# Designing a nanobody against a DJ-1/PfpI family protein

The target is a DJ-1/PfpI family protein from Betaproteobacteria.

Target sequence: MKPLTWILAAVCLLTGAVCNADSKQKVRVAFVISDGFDLIDFAGPWEVFQDVMLGPANDDMDMPYELYTVSSSQSAVTSSGGARVVPQYTLDDAPRPDLIVIGAQSDNGAKLLAWLGSQHASRVTIMSVCTGARKLALAGLLDGKPATSHHEYLTEFQKKFPQVRWQASRRYVRSDETIYTAAGLTSGIDLALHLVATRFGAQVAQRTADYIEYRGDGWKEAD

Starting nanobody, numbered sequentially along the chain: QVQLVESGGGLVQAGDSLRLACAASGITSLIQIIGWFRQAPGKEREYIARIDVNRGITYYADSVKGRYTISRDNAKNTAYLQMNSLKPEDTANYYCAAKALNLATRLGERTTYWGQGTQVTVSS

All structures and outcomes here are computed, not measured by experiment.

## 1. R110F

In the binder's CDR3, R110 hydrogen-bonds to the backbone of target Q50 and Y65 and leans on M63. Can R110F be expected to help binding?

No, it is predicted to be highly detrimental, and no reliable complex emerges. Phenylalanine cannot donate those hydrogen bonds, a likely cause. The starting design remains the reference, the best so far.

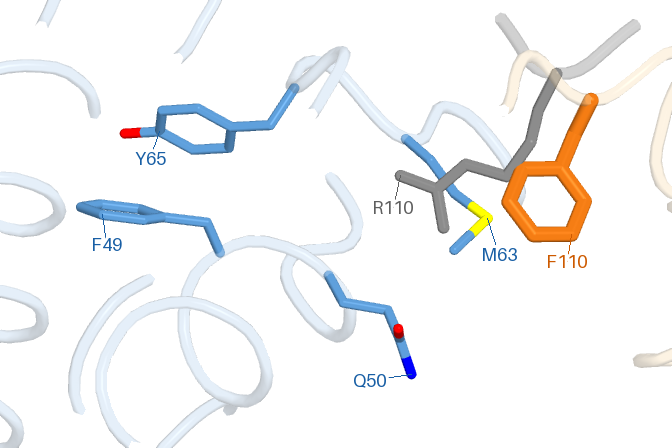
R110F near target Q50, M63 and Y65, with the old side chain gray, the new one orange and target residues blue. Throughout, dashed lines are the polar contacts of just the one model drawn; the text goes by what most predictions agree on, which may be fewer bonds.

## 2. K99W and R110I

Also in CDR3, K99 bonds to the backbone of target M61 and rests against M61 and M63. Should we worry about pairing K99W with R110I, which again replaces the arginine facing target Y65?

Yes, predicted binding worsens sharply, with no convincing pose. Both mutations trade a flexible, charged donor for a hydrophobic side chain, so either could be responsible.

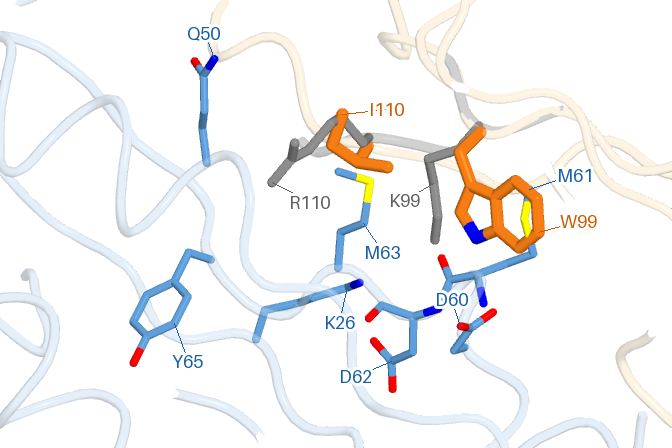
K99W and R110I, overlaid on the earlier pose, near target Q50, M61, M63 and Y65.

## 3. Y59N

The binder's Y59, in CDR2, only grazes target P56 and D60. Which way, if any, does Y59N move predicted binding?

Upward, and it joins the reference. The asparagine packs against target D59 and hydrogen-bonds to it. A small amide probably suits this acidic loop better than an underused ring.

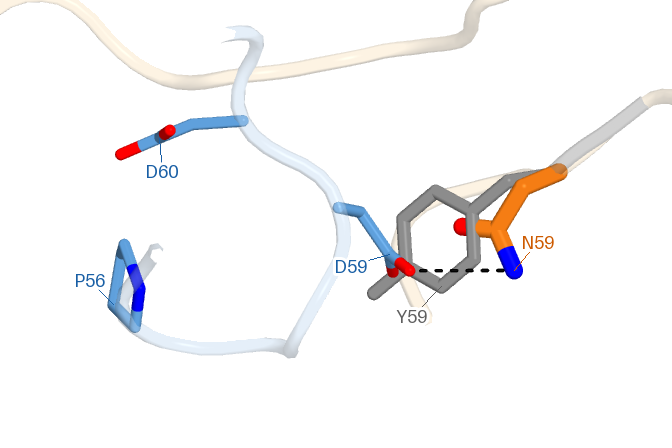
Y59N beside target P56, D59 and D60.

## 4. R55D and K99W

CDR2's R55 forms salt bridges with target E47 and D51, while K99 holds the target's M61 backbone. Does combining R55D and K99W reduce predicted affinity?

Yes, greatly, and the binder finds no dependable placement. Aspartate would face like charges, but repulsion cannot be separated from the effect of the bulky tryptophan.

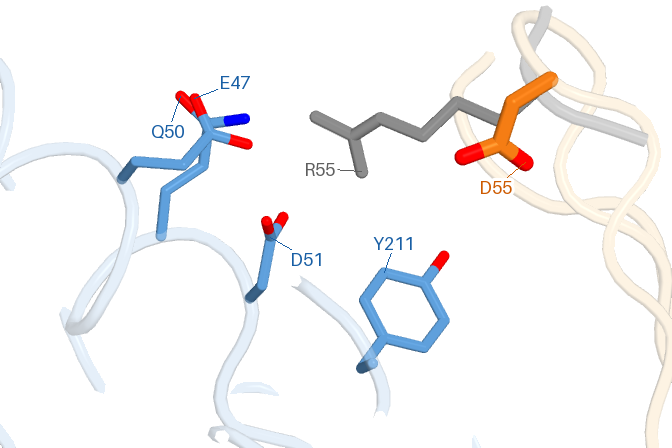
R55D, overlaid on the earlier pose, near target E47, D51 and Y211.

## 5. I33L

I33, in CDR1, sits against target M53 and M61. Can I33L be regarded as beneficial?

Yes, the prediction improves, and the mutation is kept. Leucine touches the same methionines, while binder R50 shifts from M53 to M61 and binder Y47 and N59 gain contacts along the same target loop. Branching farther from the backbone may let this patch settle more snugly.

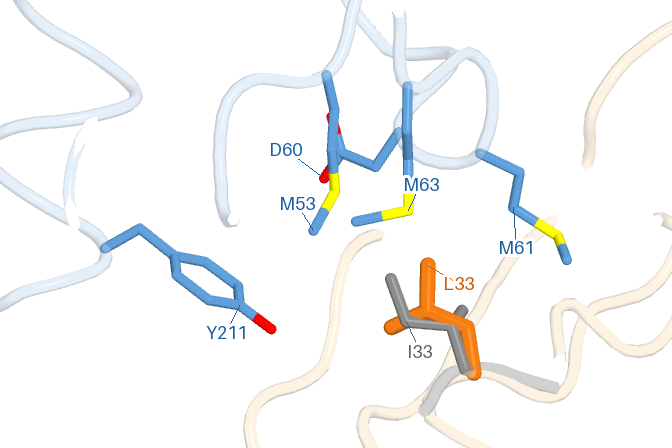
I33L among target M53, M61 and M63.

## 6. D52E, A98G and R106Y

CDR2's D52 hydrogen-bonds to target Y211. In CDR3, A98 brushes target M61, and R106 bonds to Q88, lies on Y89 and pairs with D93. Might D52E, A98G and R106Y wreck binding?

Yes, the model ranks them far below the reference. Glutamate keeps the Y211 bond and glycine still brushes M61, but tyrosine moves to target R28 and P95. Losing arginine's polar network is a plausible cause, though this trial does not isolate it.

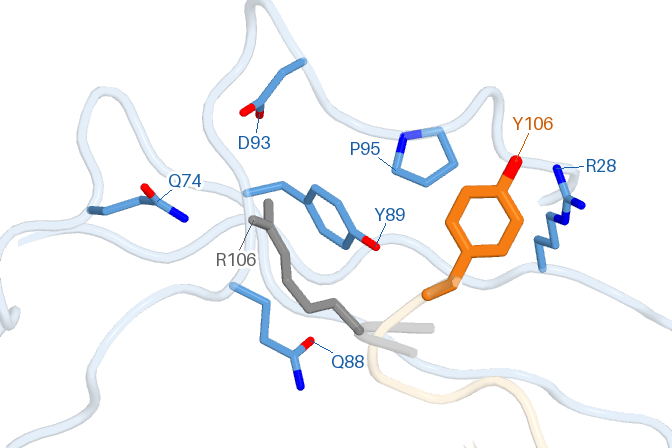
R106Y near target R28, Q88, D93 and P95.

## 7. K99R and R106K

Binder K99 grips target M61, and R106 engages Q88, Y89 and D93. Where do the charge-preserving K99R and R106K take predicted binding?

Downward. R99 bonds to the backbone of target M61 and M63 but approaches the positive K26. K106 stays on Q88 and Y89 but loses the D93 salt bridge. Keeping the charges is apparently not enough.

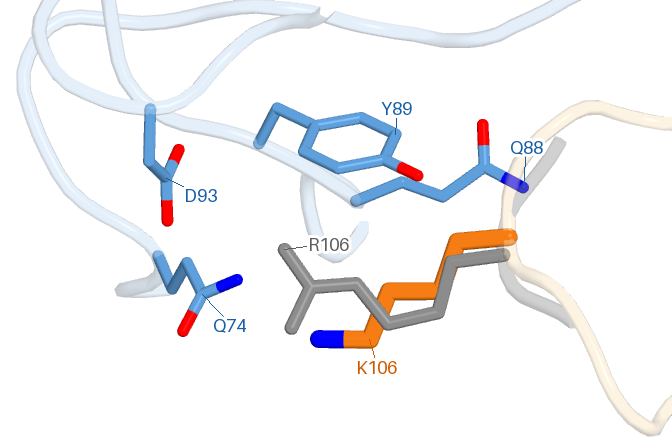
R106K beside target Q88, Y89 and D93.

## 8. L107V

CDR3's L107 rests on target Y68 and P95. Does L107V reduce affinity?

No, computed affinity seems steady, and the reference is unchanged. Valine keeps both contacts, and its backbone bonds to that of target L67. This spot appears to tolerate a smaller aliphatic side chain.

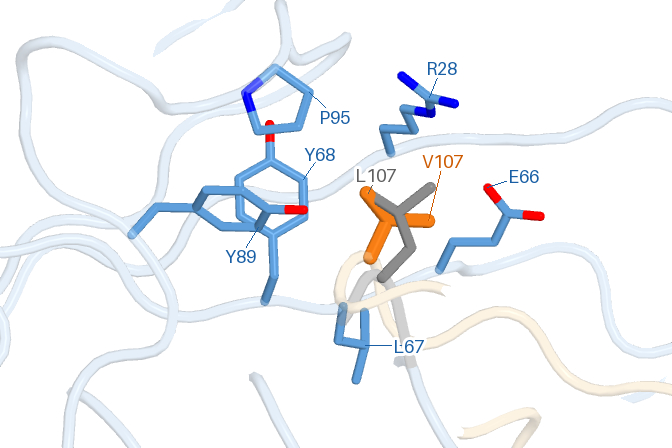
L107V near target L67, Y68 and P95.

## 9. R50G, G108R and E109Q

CDR2's R50 packs against target M61 and forms a salt bridge with D60. In CDR3, G108 and E109 skim target L67 and E66, respectively. Are R50G, G108R and E109Q beneficial together?

No, they are predicted to be very harmful. Q109 gains a hydrogen bond to target E66, but R108 merely grazes Q88 and G50 has no lasting contact. Stripping a long side chain from the methionine-rich loop may outweigh the gain.

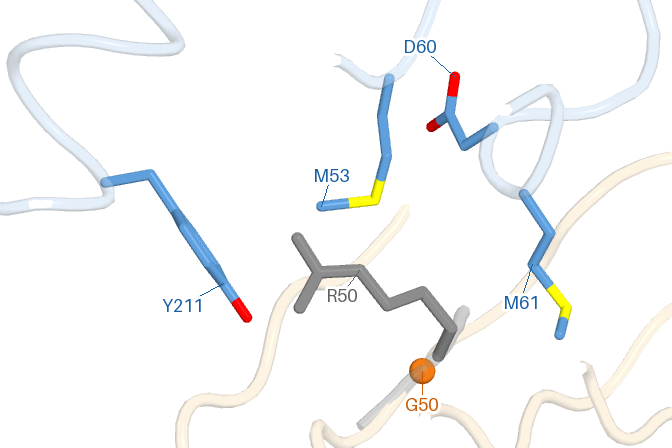
R50G near target M53, D60 and M61.

## 10. L30S, L107I and G108Q

CDR1's L30 makes no persistent contact, L107 lies on target Y68 and P95, and G108 skims L67. Are L30S, L107I and G108Q cause for concern?

No, they should enhance binding, according to the model, and all three are carried forward. S30 stays clear, while I107 packs on target R28, E66 and Y68. Q108 lies along E66 and L67, hydrogen-bonds to Q50 and pairs backbone to backbone with L67. A closer fit to this target strand could explain the gain, though no single mutation can claim it.

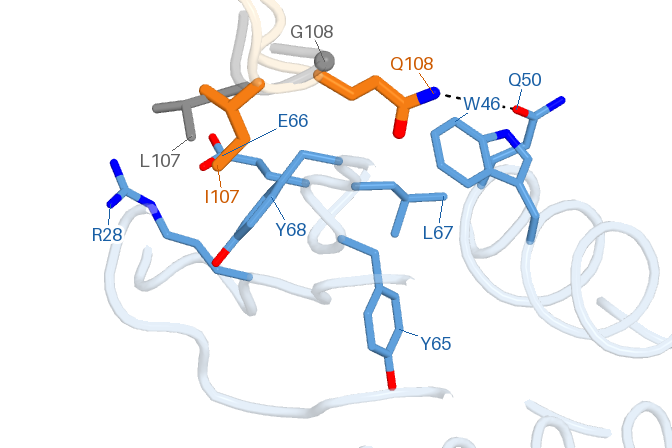
L107I and G108Q beside target R28, Q50, E66, L67 and Y68.

## 11. I34R, R106Y and R110K

CDR1's I34 lightly touches target M61, R106 holds Q88, Y89 and D93, and R110 meets M63 and the Y65 backbone. In what direction do I34R, R106Y and R110K move predicted binding?

Steeply downward, leaving no trustworthy pose. Two well-connected arginines disappear while a charge replaces a hydrophobic residue, and any of these changes could contribute.

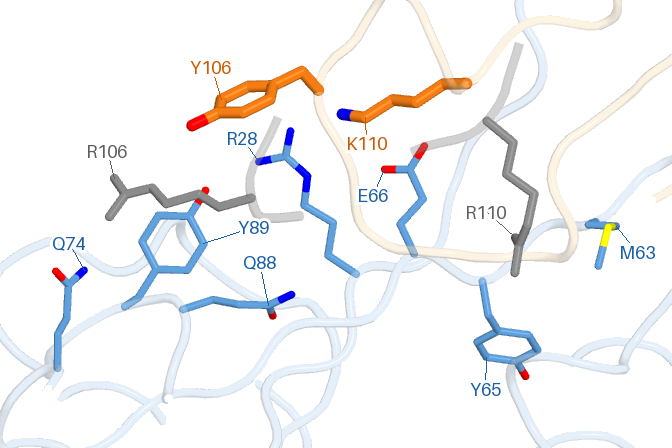
R106Y and R110K, overlaid on the earlier pose, near target M63, Y65, Q88 and Y89.

## 12. D52T, R106H and E109I

Binder D52 bonds to target Y211, and R106 to Q88 and D93. E109 pairs with target R28 but sits near the like-charged E66. Do D52T, R106H and E109I lower predicted affinity?

Yes, substantially. T52 packs on target M53 and Y211 without the hydrogen bond, H106 loses D93 and I109 loses R28. Binder R55 also lets go of target E47 and D51. The combined loss of salt bridges is a likely explanation.

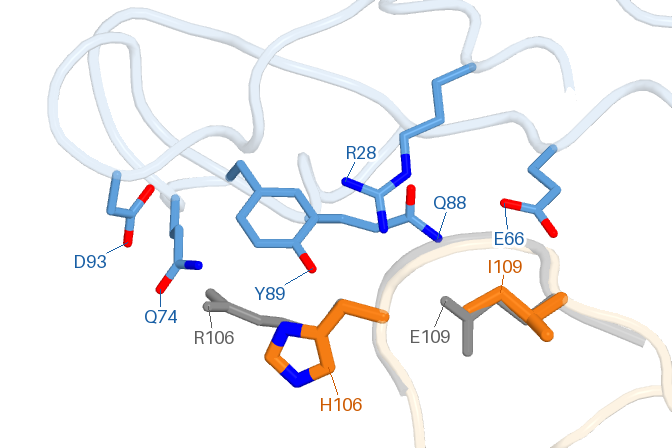
R106H and E109I near target R28, E66, Q88 and D93.

## 13. T105R and T112H

Neither T105 nor T112, both in CDR3, steadily touches the target. Can T105R and T112H be counted as helpful?

Yes, predicted binding improves, and both enter the reference. H112 adds packing on target M61, which may be the benefit. The contacts offer no case for R105, which sits near the target's positive R28, but the two are tested only together.

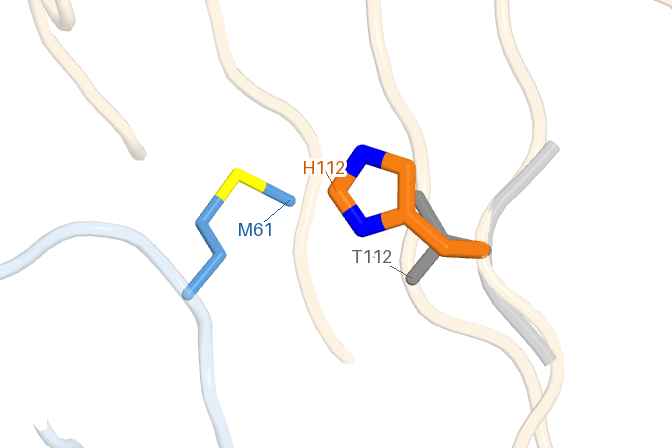
T112H beside target M61.

## 14. I34H, G35D and R50L

CDR1's I34 and G35 just reach target M61, and R50 lies on M53 and M61. Should I34H, G35D and R50L worry us?

Yes, the prediction is much worse, with no credible complex. Polar groups beside M61 may disturb its pocket or the nanobody's fold, and leucine may be a poor substitute for arginine's reach.

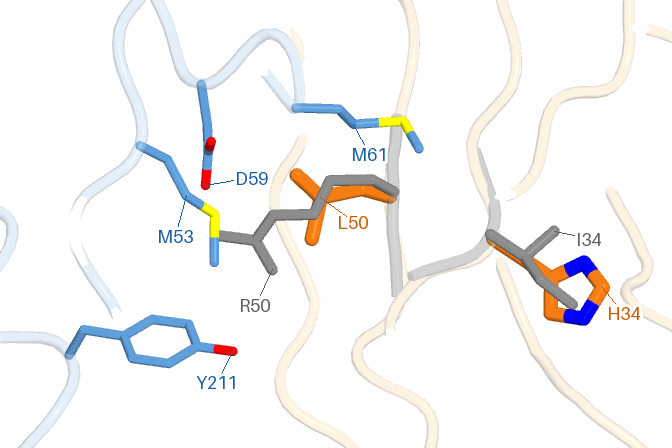
I34H and R50L, overlaid on the earlier pose, near target M53 and M61.

## 15. A97I

At the base of CDR3, A97 touches target M61. Which way does A97I shift predicted binding?

Downward. Isoleucine still touches the methionine, but binder F37 and H112 no longer do. The extra bulk probably nudges M61 away from its other partners.

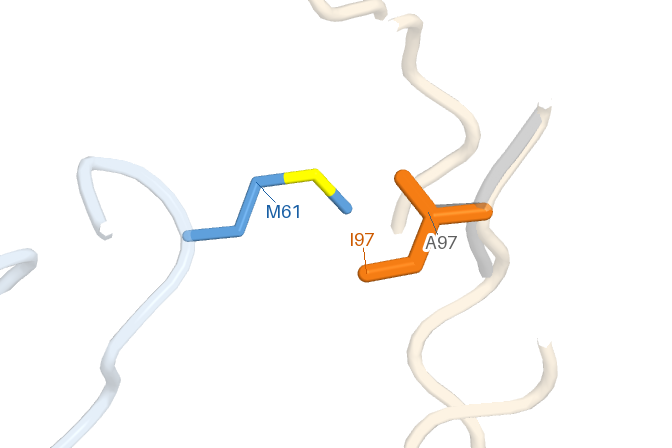
A97I beside target M61, with the old binder overlaid on the new pose.

## 16. L33V

The binder's L33 now spans target M53, M61 and M63. Does L33V reduce affinity?

Yes, modelled affinity falls a long way. Valine retains only M61, so it is probably too short to bridge the cluster.

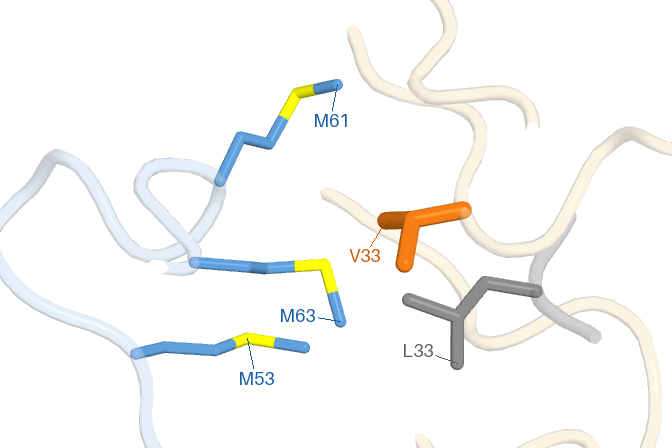
L33V among target M53, M61 and M63.

## 17. R110Q

Binder R110 rests on target M63 and bonds to the Y65 backbone. Can R110Q be regarded as beneficial?

No, it is predicted to be strongly detrimental. Glutamine keeps the M63 contact but loses the hydrogen bond. Since designs with phenylalanine, isoleucine or lysine here also fare badly, arginine's long reach and guanidinium group both seem to matter.

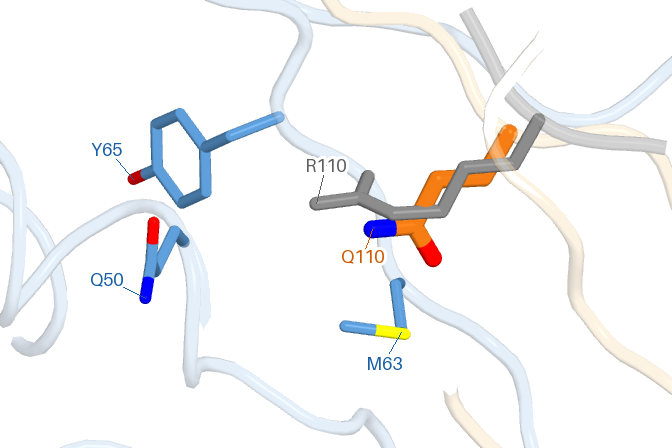
R110Q near target Q50, M63 and Y65.

## What this target wants

The best design comes from trial 13 and carries L30S, I33L, Y59N, T105R, L107I, G108Q and T112H. It ranks far above the start, with a confidently predicted interface.

Final sequence: QVQLVESGGGLVQAGDSLRLACAASGITSSIQLIGWFRQAPGKEREYIARIDVNRGITNYADSVKGRYTISRDNAKNTAYLQMNSLKPEDTANYYCAAKALNLARRIQERTHYWGQGTQVTVSS

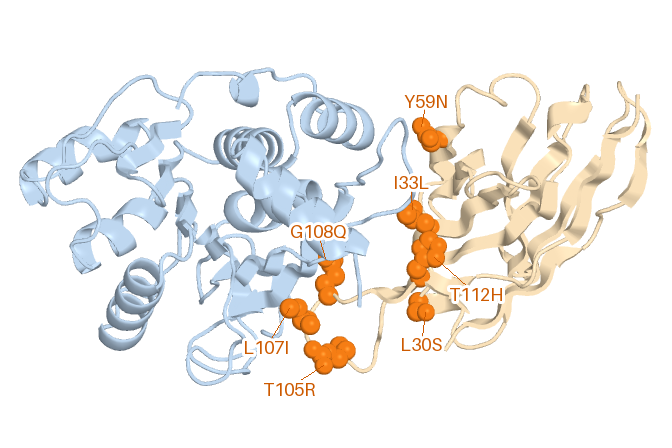
The final complex, with the target pale blue, the binder pale orange and mutated side chains as orange spheres.

The predictions favor a close-fitting pocket around target M61, formed by binder L33, F37, R50, A97, K99 and H112. Leucine at 33 also reaches target M53 and M63 and does better than isoleucine or valine, while 97 is best kept small. Nearby, asparagine beats tyrosine at binder position 59, although its contact with target D59 does not persist in the final model.

Along the target's E66 to Y68 strand, the predictions favor an aliphatic residue at binder position 107, with Q108 pairing to the backbone of target L67.

They also favor keeping the binder's polar anchors: R110 for the target's Y65 backbone, R106 for Q88 and D93, R55 for E47 and D51, K99 for the M61 backbone, and D52 for Y211. Only R110 is tested alone, so the others are less certain. The changes to avoid are replacing these anchors, even with the same charge, shortening L33 and crowding target M61.